Designing a minibinder for an MPN domain protein

The site on this target, an MPN domain-containing protein from Chloroflexota, posed a problem of mixed chemistry: nonpolar side chains on its strands lay close to charged and polar groups. A binder had to cover the former without leaving the latter stripped of both water and bonding partners. All structures and binding effects described here were computed, and none was tested by experiment.

Target sequence: MQALEQEHLRVMLLDRRNRVMEIVDLYRGSVSSSQIRVGEIFREAVRKNASAIIVAHNHPSGDPTPSPDDVAVTRAILQAGKLLDVDVLDHLVIGQGCWVSLKERGLGFS

Starting binder sequence: MRLRELIRLSLQGIIDLLFNGRPAPPPFESEEEAEEALRAAGLDPDDVYDDDYVFPIYLPDGGVLPMPRRRRRRQ

Backbone model:
């Protein structure tokens, strides 16, 4: 799973009954996450009336430690979710054989 | 099973679904099995309705990820 050689950001869409509706792949490669627009993260969630999302991306380096940009993006995602009435349940960073939950760490979520 | 282990199992299942298409094996095969795991971890499945954190998550092939809520005072 963590064998991806490029950075991917993926969004899991959940309906009101917490069923997985869709998984959306937004980008891959070395594009900086600071260049992704928060609206792109929510586009399919809004279009399909998703109740909640989970956001995840991998670090090709294998180190799942969230960057300052990851935390800043997480705060922006949470703010947008409040405005759009879409719950953001977690942001996961995936490394080599390991991962970090930003919600568990209180990074951007509290 | 301890609460931390249950949370970690469920998050691993989410990661596997996001990047591998499905957990193999799924952590639980039914809602009933997931509820038993919650009770074994010391949680009441009927208390998972807290507005701050929504669990469980239902997989497309019938598996369940019972993500227990972080407890919050209701008072």
């Amino acid at each position: 799973m963590q064998a991806l050689e490029q950075e991917h950001l993926r969004v899991m869409l959940l309906d009101r009954r917490n069923r997985v509706m869709e998984i959306v792949d937004l980008y891959r490669g070395s594009v900086s996450s600071s260049q992704i627009r928060v609206g792109e993260i929510f586009r399919e969630a809004v279009r399909k009336n998703a109740s909640a999302i989970i956001v995840a991306h991998n670090h090709p380096s294998g180190d799942p430690t969230p960057s300052p940009d990851d935390v800043a993006v997480t705060r922006a995602i949470l703010q947008a979710g409040k405005l759009l009435d879409v719950d953001v349940l977690d942001h996961l960073v995936i490394g080599q054989g390991c991962w970090v939950s930003l919600k568990e760490r209180g990074l951007g979520f509290s | 099973m301890r609460l931390r282990e249950l949370i970690r199992l469920s998050l691993q299942g989410i990661i596997d679904l996001l990047f591998n298409g499905r957990p193999a094996p799924p952590p639980f095969e039914s809602e009933e099995e997931a509820e038993e795991a919650l009770r074994a971890a010391g949680l009441d499945p009927d208390d998972v309705y807290d507005d701050d954190y929504v669990f469980p998550i239902y997989l497309p092939d019938g598996g369940v990820l019972p993500m227990p809520r972080r407890r919050r005072r209701r008072q």

The 75-residue binder began with its first helix against the target's M12, I54, L92, I94 and W99, and its first strand alongside the target's N18 to V20. Each candidate carried mutations in the binder and was compared with the reference, the best design up to that point.

1. L18E changed a first-helix leucine that packed against the target's M12 and I23 and made a backbone hydrogen bond to its R10. Predicted binding was greatly reduced, and no reliable pose emerged. Glutamate probably cost too much to remove from water beside those nonpolar side chains.

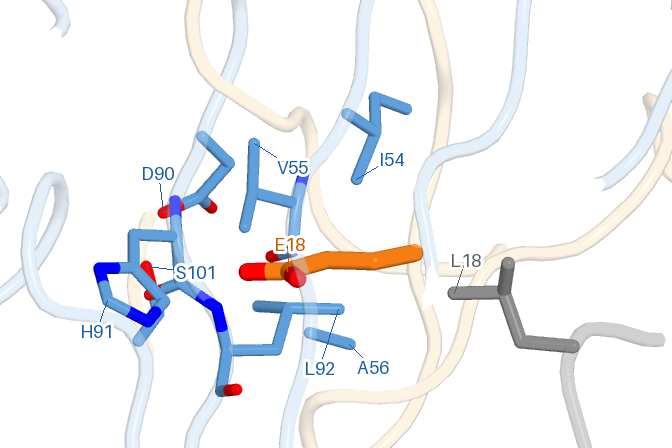
L18E overlaid on the earlier pose near target I54, A56 and L92, with the old side chain gray, the new one orange and target residues blue. Here and below, any dashes link polar atoms that lie close in one sampled model; the discussion ignores those that don't recur across predictions.

2. I15N, L18D, P56G and I57N altered two helix and two strand residues. I15 had touched target L92, I94 and W99; L18, target M12 and I23; P56, target N18 through a backbone hydrogen bond; and I57, target L14. The modelled interaction got much weaker, with no dependable placement. Losing so much nonpolar surface was a likely cause, though no single mutation could be blamed.

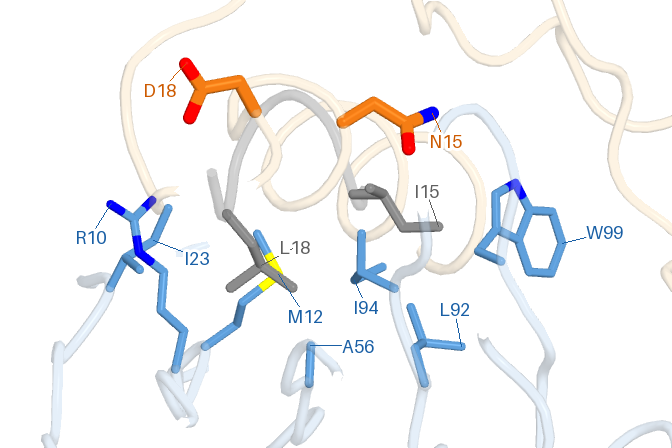
I15N and L18D with target M12, I23, L92, I94 and W99.

3. This candidate combined L11V, N20G, Y53F and I57V. L11 had rested on target W99 and I57 on target L14, while Y53 grazed target K103 and N20 had no lasting contact. Predicted binding was weaker and the pose uncertain. The shorter valines may have fallen short of their partners, or glycine may have loosened the helix.

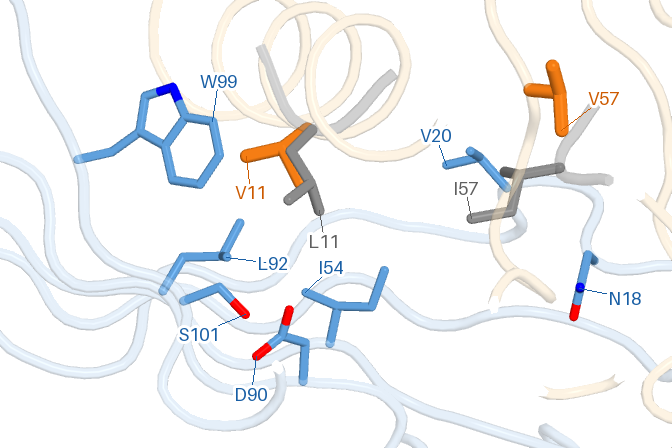
L11V and I57V with target V20, I54, L92 and W99.

4. R8K, I15E, L17I and F19L all fell in the first helix. R8 and I15 had touched target W99, L17 had met target M12 and I23, and F19 had nestled among target L4, R10, A56, H57 and I94. The combination was predicted to be severely damaging and gave no trustworthy pose. A buried charge at 15 and the missing ring at 19 were both plausible causes.

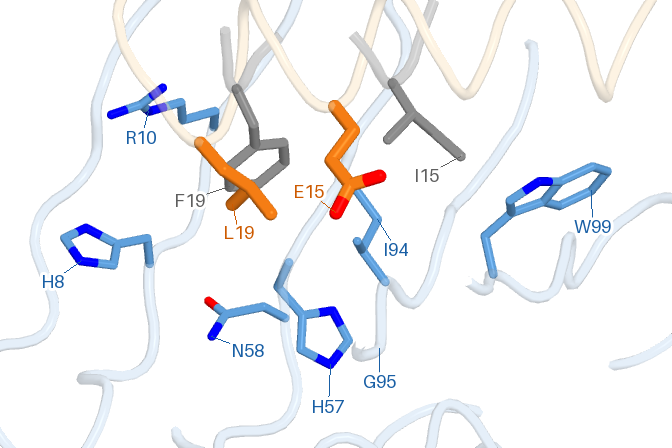
F19L and I15E with target R10, H57, I94 and W99.

5. E5R, S10A, L43I and V54I affected residues with little part in the interface; only V54, in the first strand, brushed target L89. Predicted binding was reduced, and the binder could not be placed with confidence. The old contacts did not explain this.

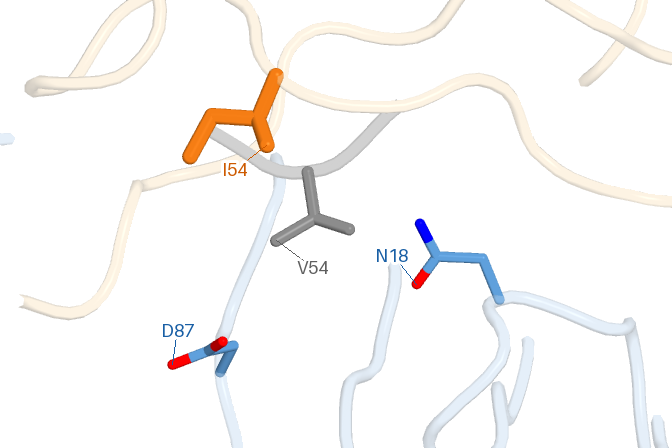
V54I with target N18 and D87.

6. L18P replaced the helix leucine that lay on target M12 and I23 and bonded through its backbone to target R10. The modelled interaction became far weaker, without a settled pose. Proline lacks a backbone amide hydrogen and has little reach, so it probably disturbed both the helix and its packing.

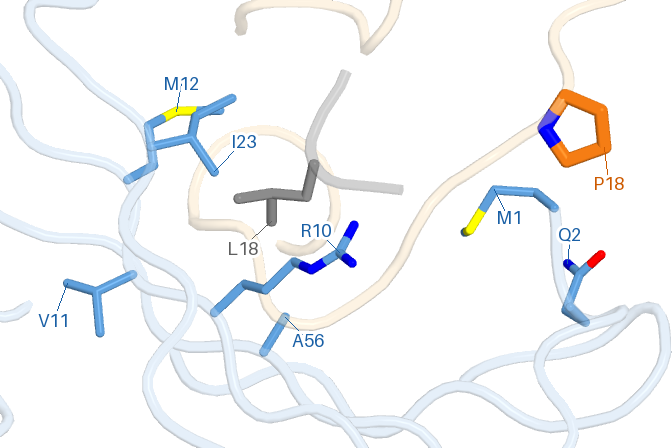
L18P overlaid on the earlier pose near target R10, M12 and I23.

7. Q12E, L18Q, F19H and R70I came together. Q12 had hydrogen-bonded to target W99, L18 and F19 had covered the area around target M12, A56 and I94, and the loop residue R70 had no regular partner. Predicted binding was sharply reduced, leaving no reliable pose. Greater polarity at 18 and 19 may have been responsible, but neither change was isolated.

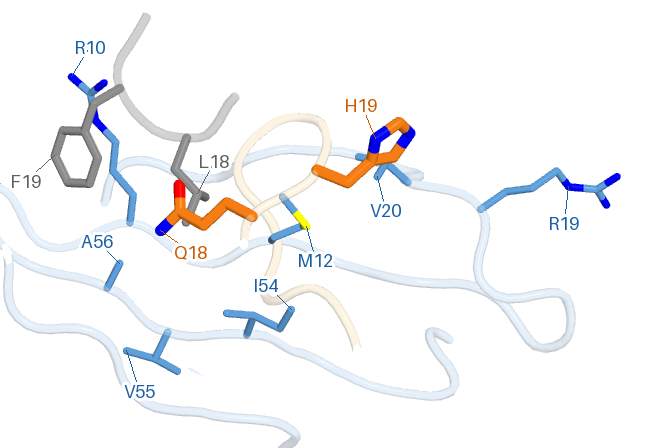
F19H and L18Q overlaid on the earlier pose near target R10, M12 and A56.

8. F19W, F55I, P68L and R70E spanned the binder. F19 had packed around target R10, A56, H57 and I94, F55 had grazed target N18, and P68 and R70 had no consistent contacts. Predicted binding was greatly improved, and this became the reference. W19 kept those partners and exchanged target L4 for H8 and N58. I55 packed against target N18 and L89, L68 made a backbone hydrogen bond to target K103, and E70 barely engaged. Binder Y58 lost target R17. The larger indole plausibly filled its partly polar niche better, although the credit belonged to the whole set.

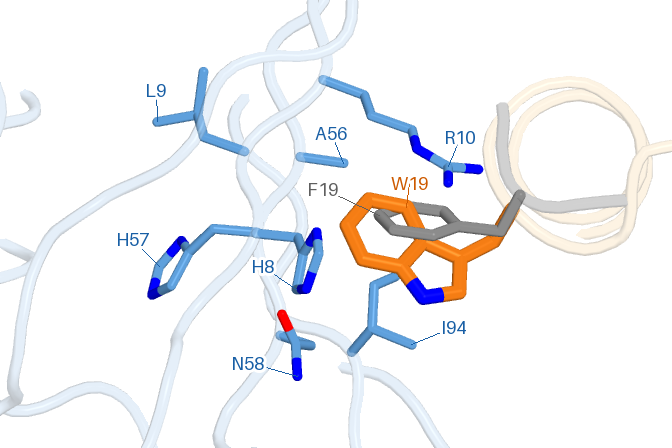
F19W with target H8, R10, A56, H57, N58 and I94.

9. I15D changed only the helix isoleucine that sat on target L92, I94 and W99. It was predicted to be highly damaging, and no convincing pose remained. As with asparagine and glutamate earlier, a polar group probably suited this oily patch poorly, and here the position was tested alone.

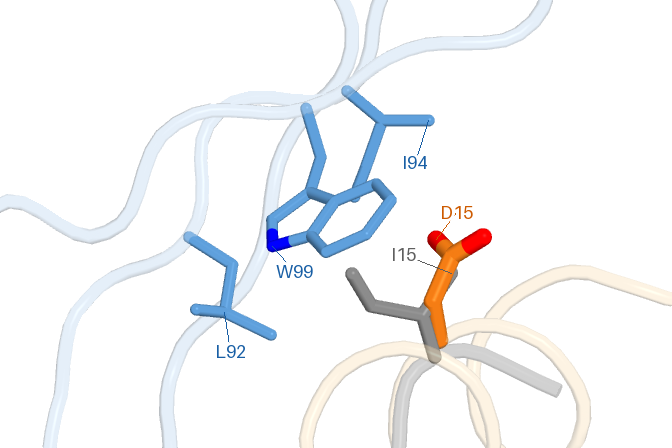
I15D with target L92, I94 and W99.

10. I55Q replaced the strand isoleucine lying against target N18 and L89. Predicted binding was much weaker. Q55 hydrogen-bonded to target N18 but left L89, while binder M67 reached target L89 and binder R69 also bonded to target N18. The new hydrogen bonds apparently did not make up for losing a nonpolar, strand-favoring side chain.

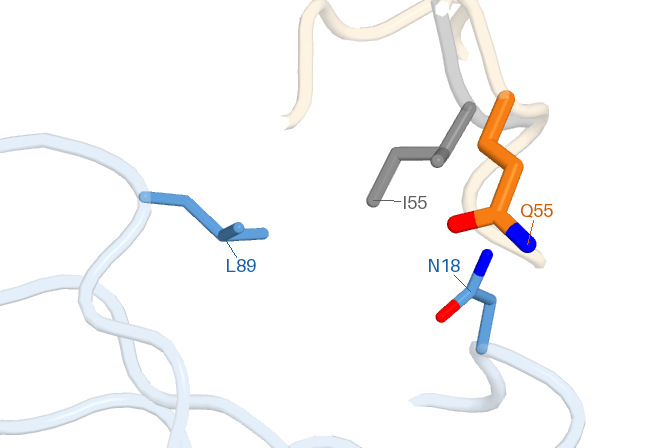
I55Q with target N18 and L89.

11. L18M exchanged the helix leucine, then touching target R10, M12 and I23, for methionine. The modelled interaction got stronger, making this the reference. M18 kept the backbone hydrogen bond to target R10 and packed against target R10, V11, M12, I54 and A56, though no longer I23. Its flexible, unbranched chain probably reached farther while staying nonpolar.

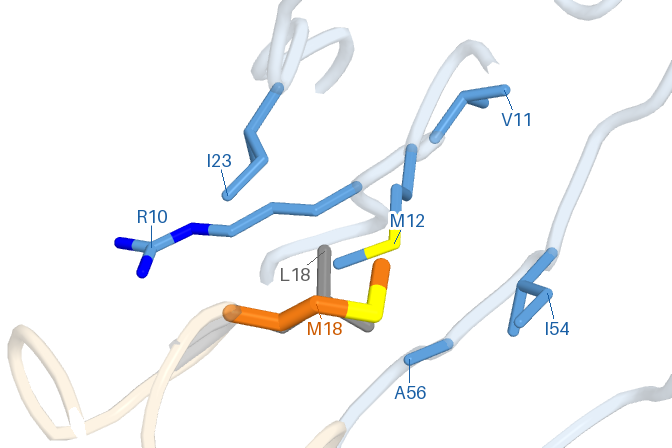
L18M with target R10, V11, M12, I23, I54 and A56.

12. P56L changed a strand proline that by now only skimmed target N18. Predicted binding was essentially unchanged, so the reference stayed. L56 touched target N18 just as lightly, and binder L68 lost its hydrogen bond to target K103. Neither side chain at 56 seemed to contribute much.

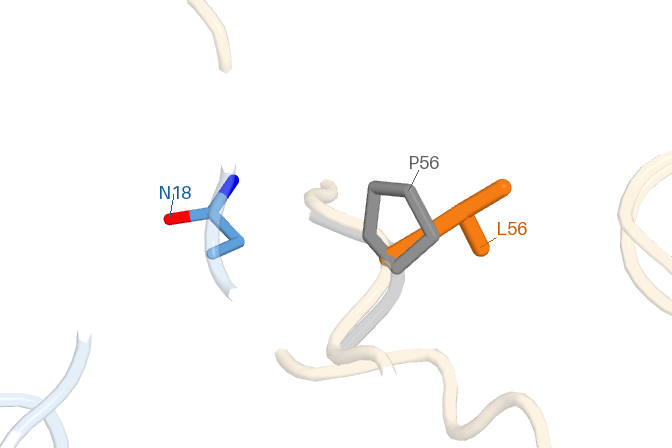
P56L with target N18.

13. Among G13A, L17Y, L38V and D44N, only the helix residue L17 had steady partners: target M12, V20 and I23. The set was predicted to be tolerated, but did not displace the reference. Y17 kept the same partners, suggesting room for a ring. Elsewhere, gains such as a salt bridge from binder D52 to target K103 may have offset losses such as binder I55's contact with target L89.

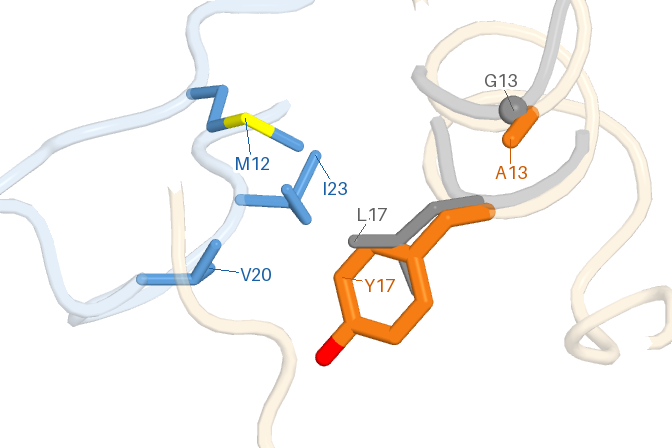
L17Y and G13A with target M12, V20 and I23.

14. R8Y, I14G, Y58E and L68Q each altered an interface residue. R8 had touched target W99 and formed a salt bridge with target E104, and I14 had covered target M12 and I54. Y58 had paired backbones with target N18 and V20, and L68 had bonded to target K103. Predicted binding was drastically reduced, and the pose was unresolved. Several supports probably failed together, so their shares remained unknown.

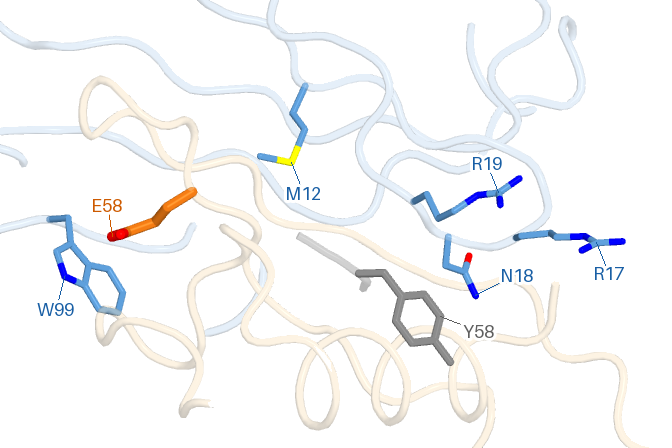
Y58E overlaid on the earlier pose near target R17, N18 and R19.

15. D52Y changed a loop aspartate with no steady target partner in the reference. The modelled interaction got far weaker. Y52 found no partner either. Binder L17 lost target V20 and binder I55 lost target L89, while binder M67 met target I54 and L89. An indirect shift was possible, but the contacts offered no clear explanation.

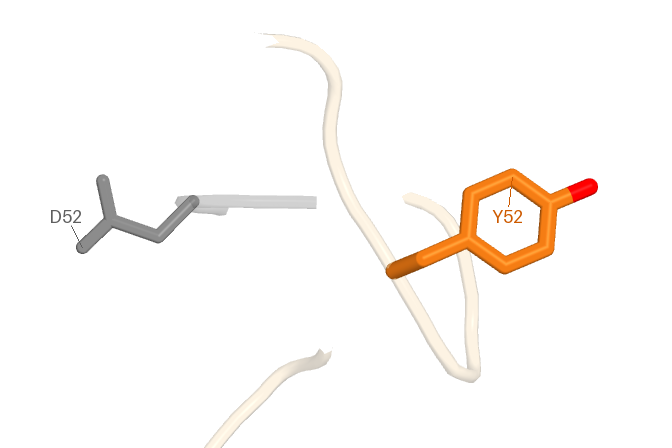
D52Y, with the old binder overlaid on the new pose and no target residue near enough to draw.

16. P27V, D50S, Y53E and P56L involved loop and strand residues without steady contacts, apart from P56's light touch on target N18. The combination was predicted to be advantageous and became the reference. The new side chains added no direct contacts. Binder D52 gained a salt bridge to target K103, while binder I55 lost target N18 and binder L68 lost its hydrogen bond. Since P56L alone had been neutral, the benefit probably involved the other mutations, perhaps through repositioning the loop around D52.

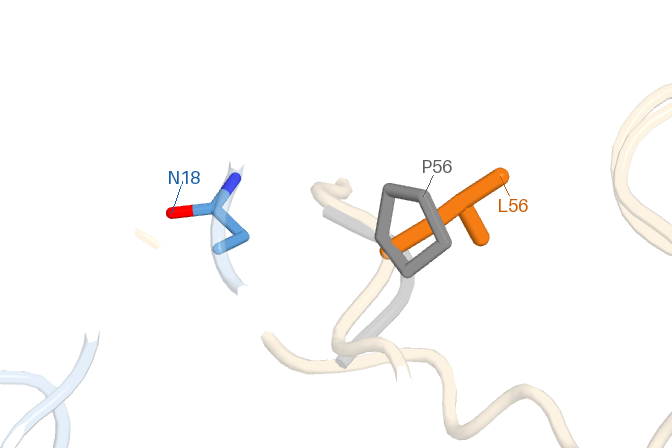
P56L with target N18.

Candidate 16 was the best design overall, with a confidently modelled interface and much stronger predicted binding than the start. It carried L18M, F19W, P27V, D50S, Y53E, F55I, P56L, P68L and R70E.

Final binder sequence: MRLRELIRLSLQGIIDLMWNGRPAPPVFESEEEAEEALRAAGLDPDDVYSDDEVILIYLPDGGVLPMLRERRRRQ

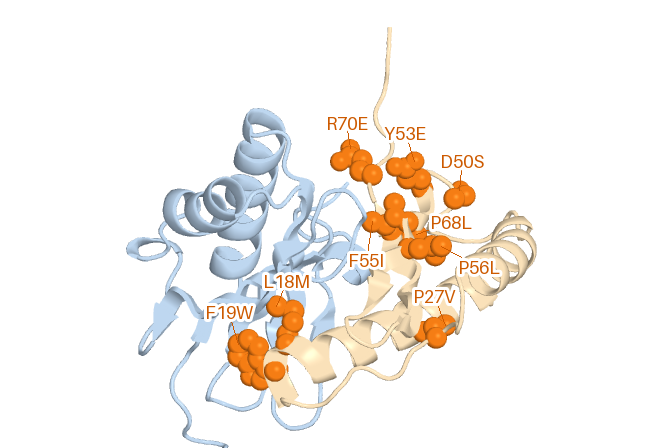
The final complex, with the target pale blue, the binder pale orange and side chains differing from the start as orange spheres.

The predictions favored a nonpolar face on the binder's first helix: isoleucine at 15 against target L92, I94 and W99, and methionine at 18 against target M12, I54 and A56. Tryptophan at 19, beside target H57 and N58, was favored as part of a set. Binder L11 and I14 extended this face, and position 17 accepted leucine or tyrosine.

Along the binder's strand, the favored design had nonpolar I55 and I57 against target L89 and L14, with Y58 pairing backbones with target N18 and V20. Salt bridges joined binder R8 to target E104, binder D52 to target K103, and binder R69 and R72 to target D87, though their separate worth was not established. The clearest changes to avoid, each predicted to be damaging alone, were an acidic side chain at binder position 15 or 18, proline at 18, glutamine at 55 and tyrosine at 52.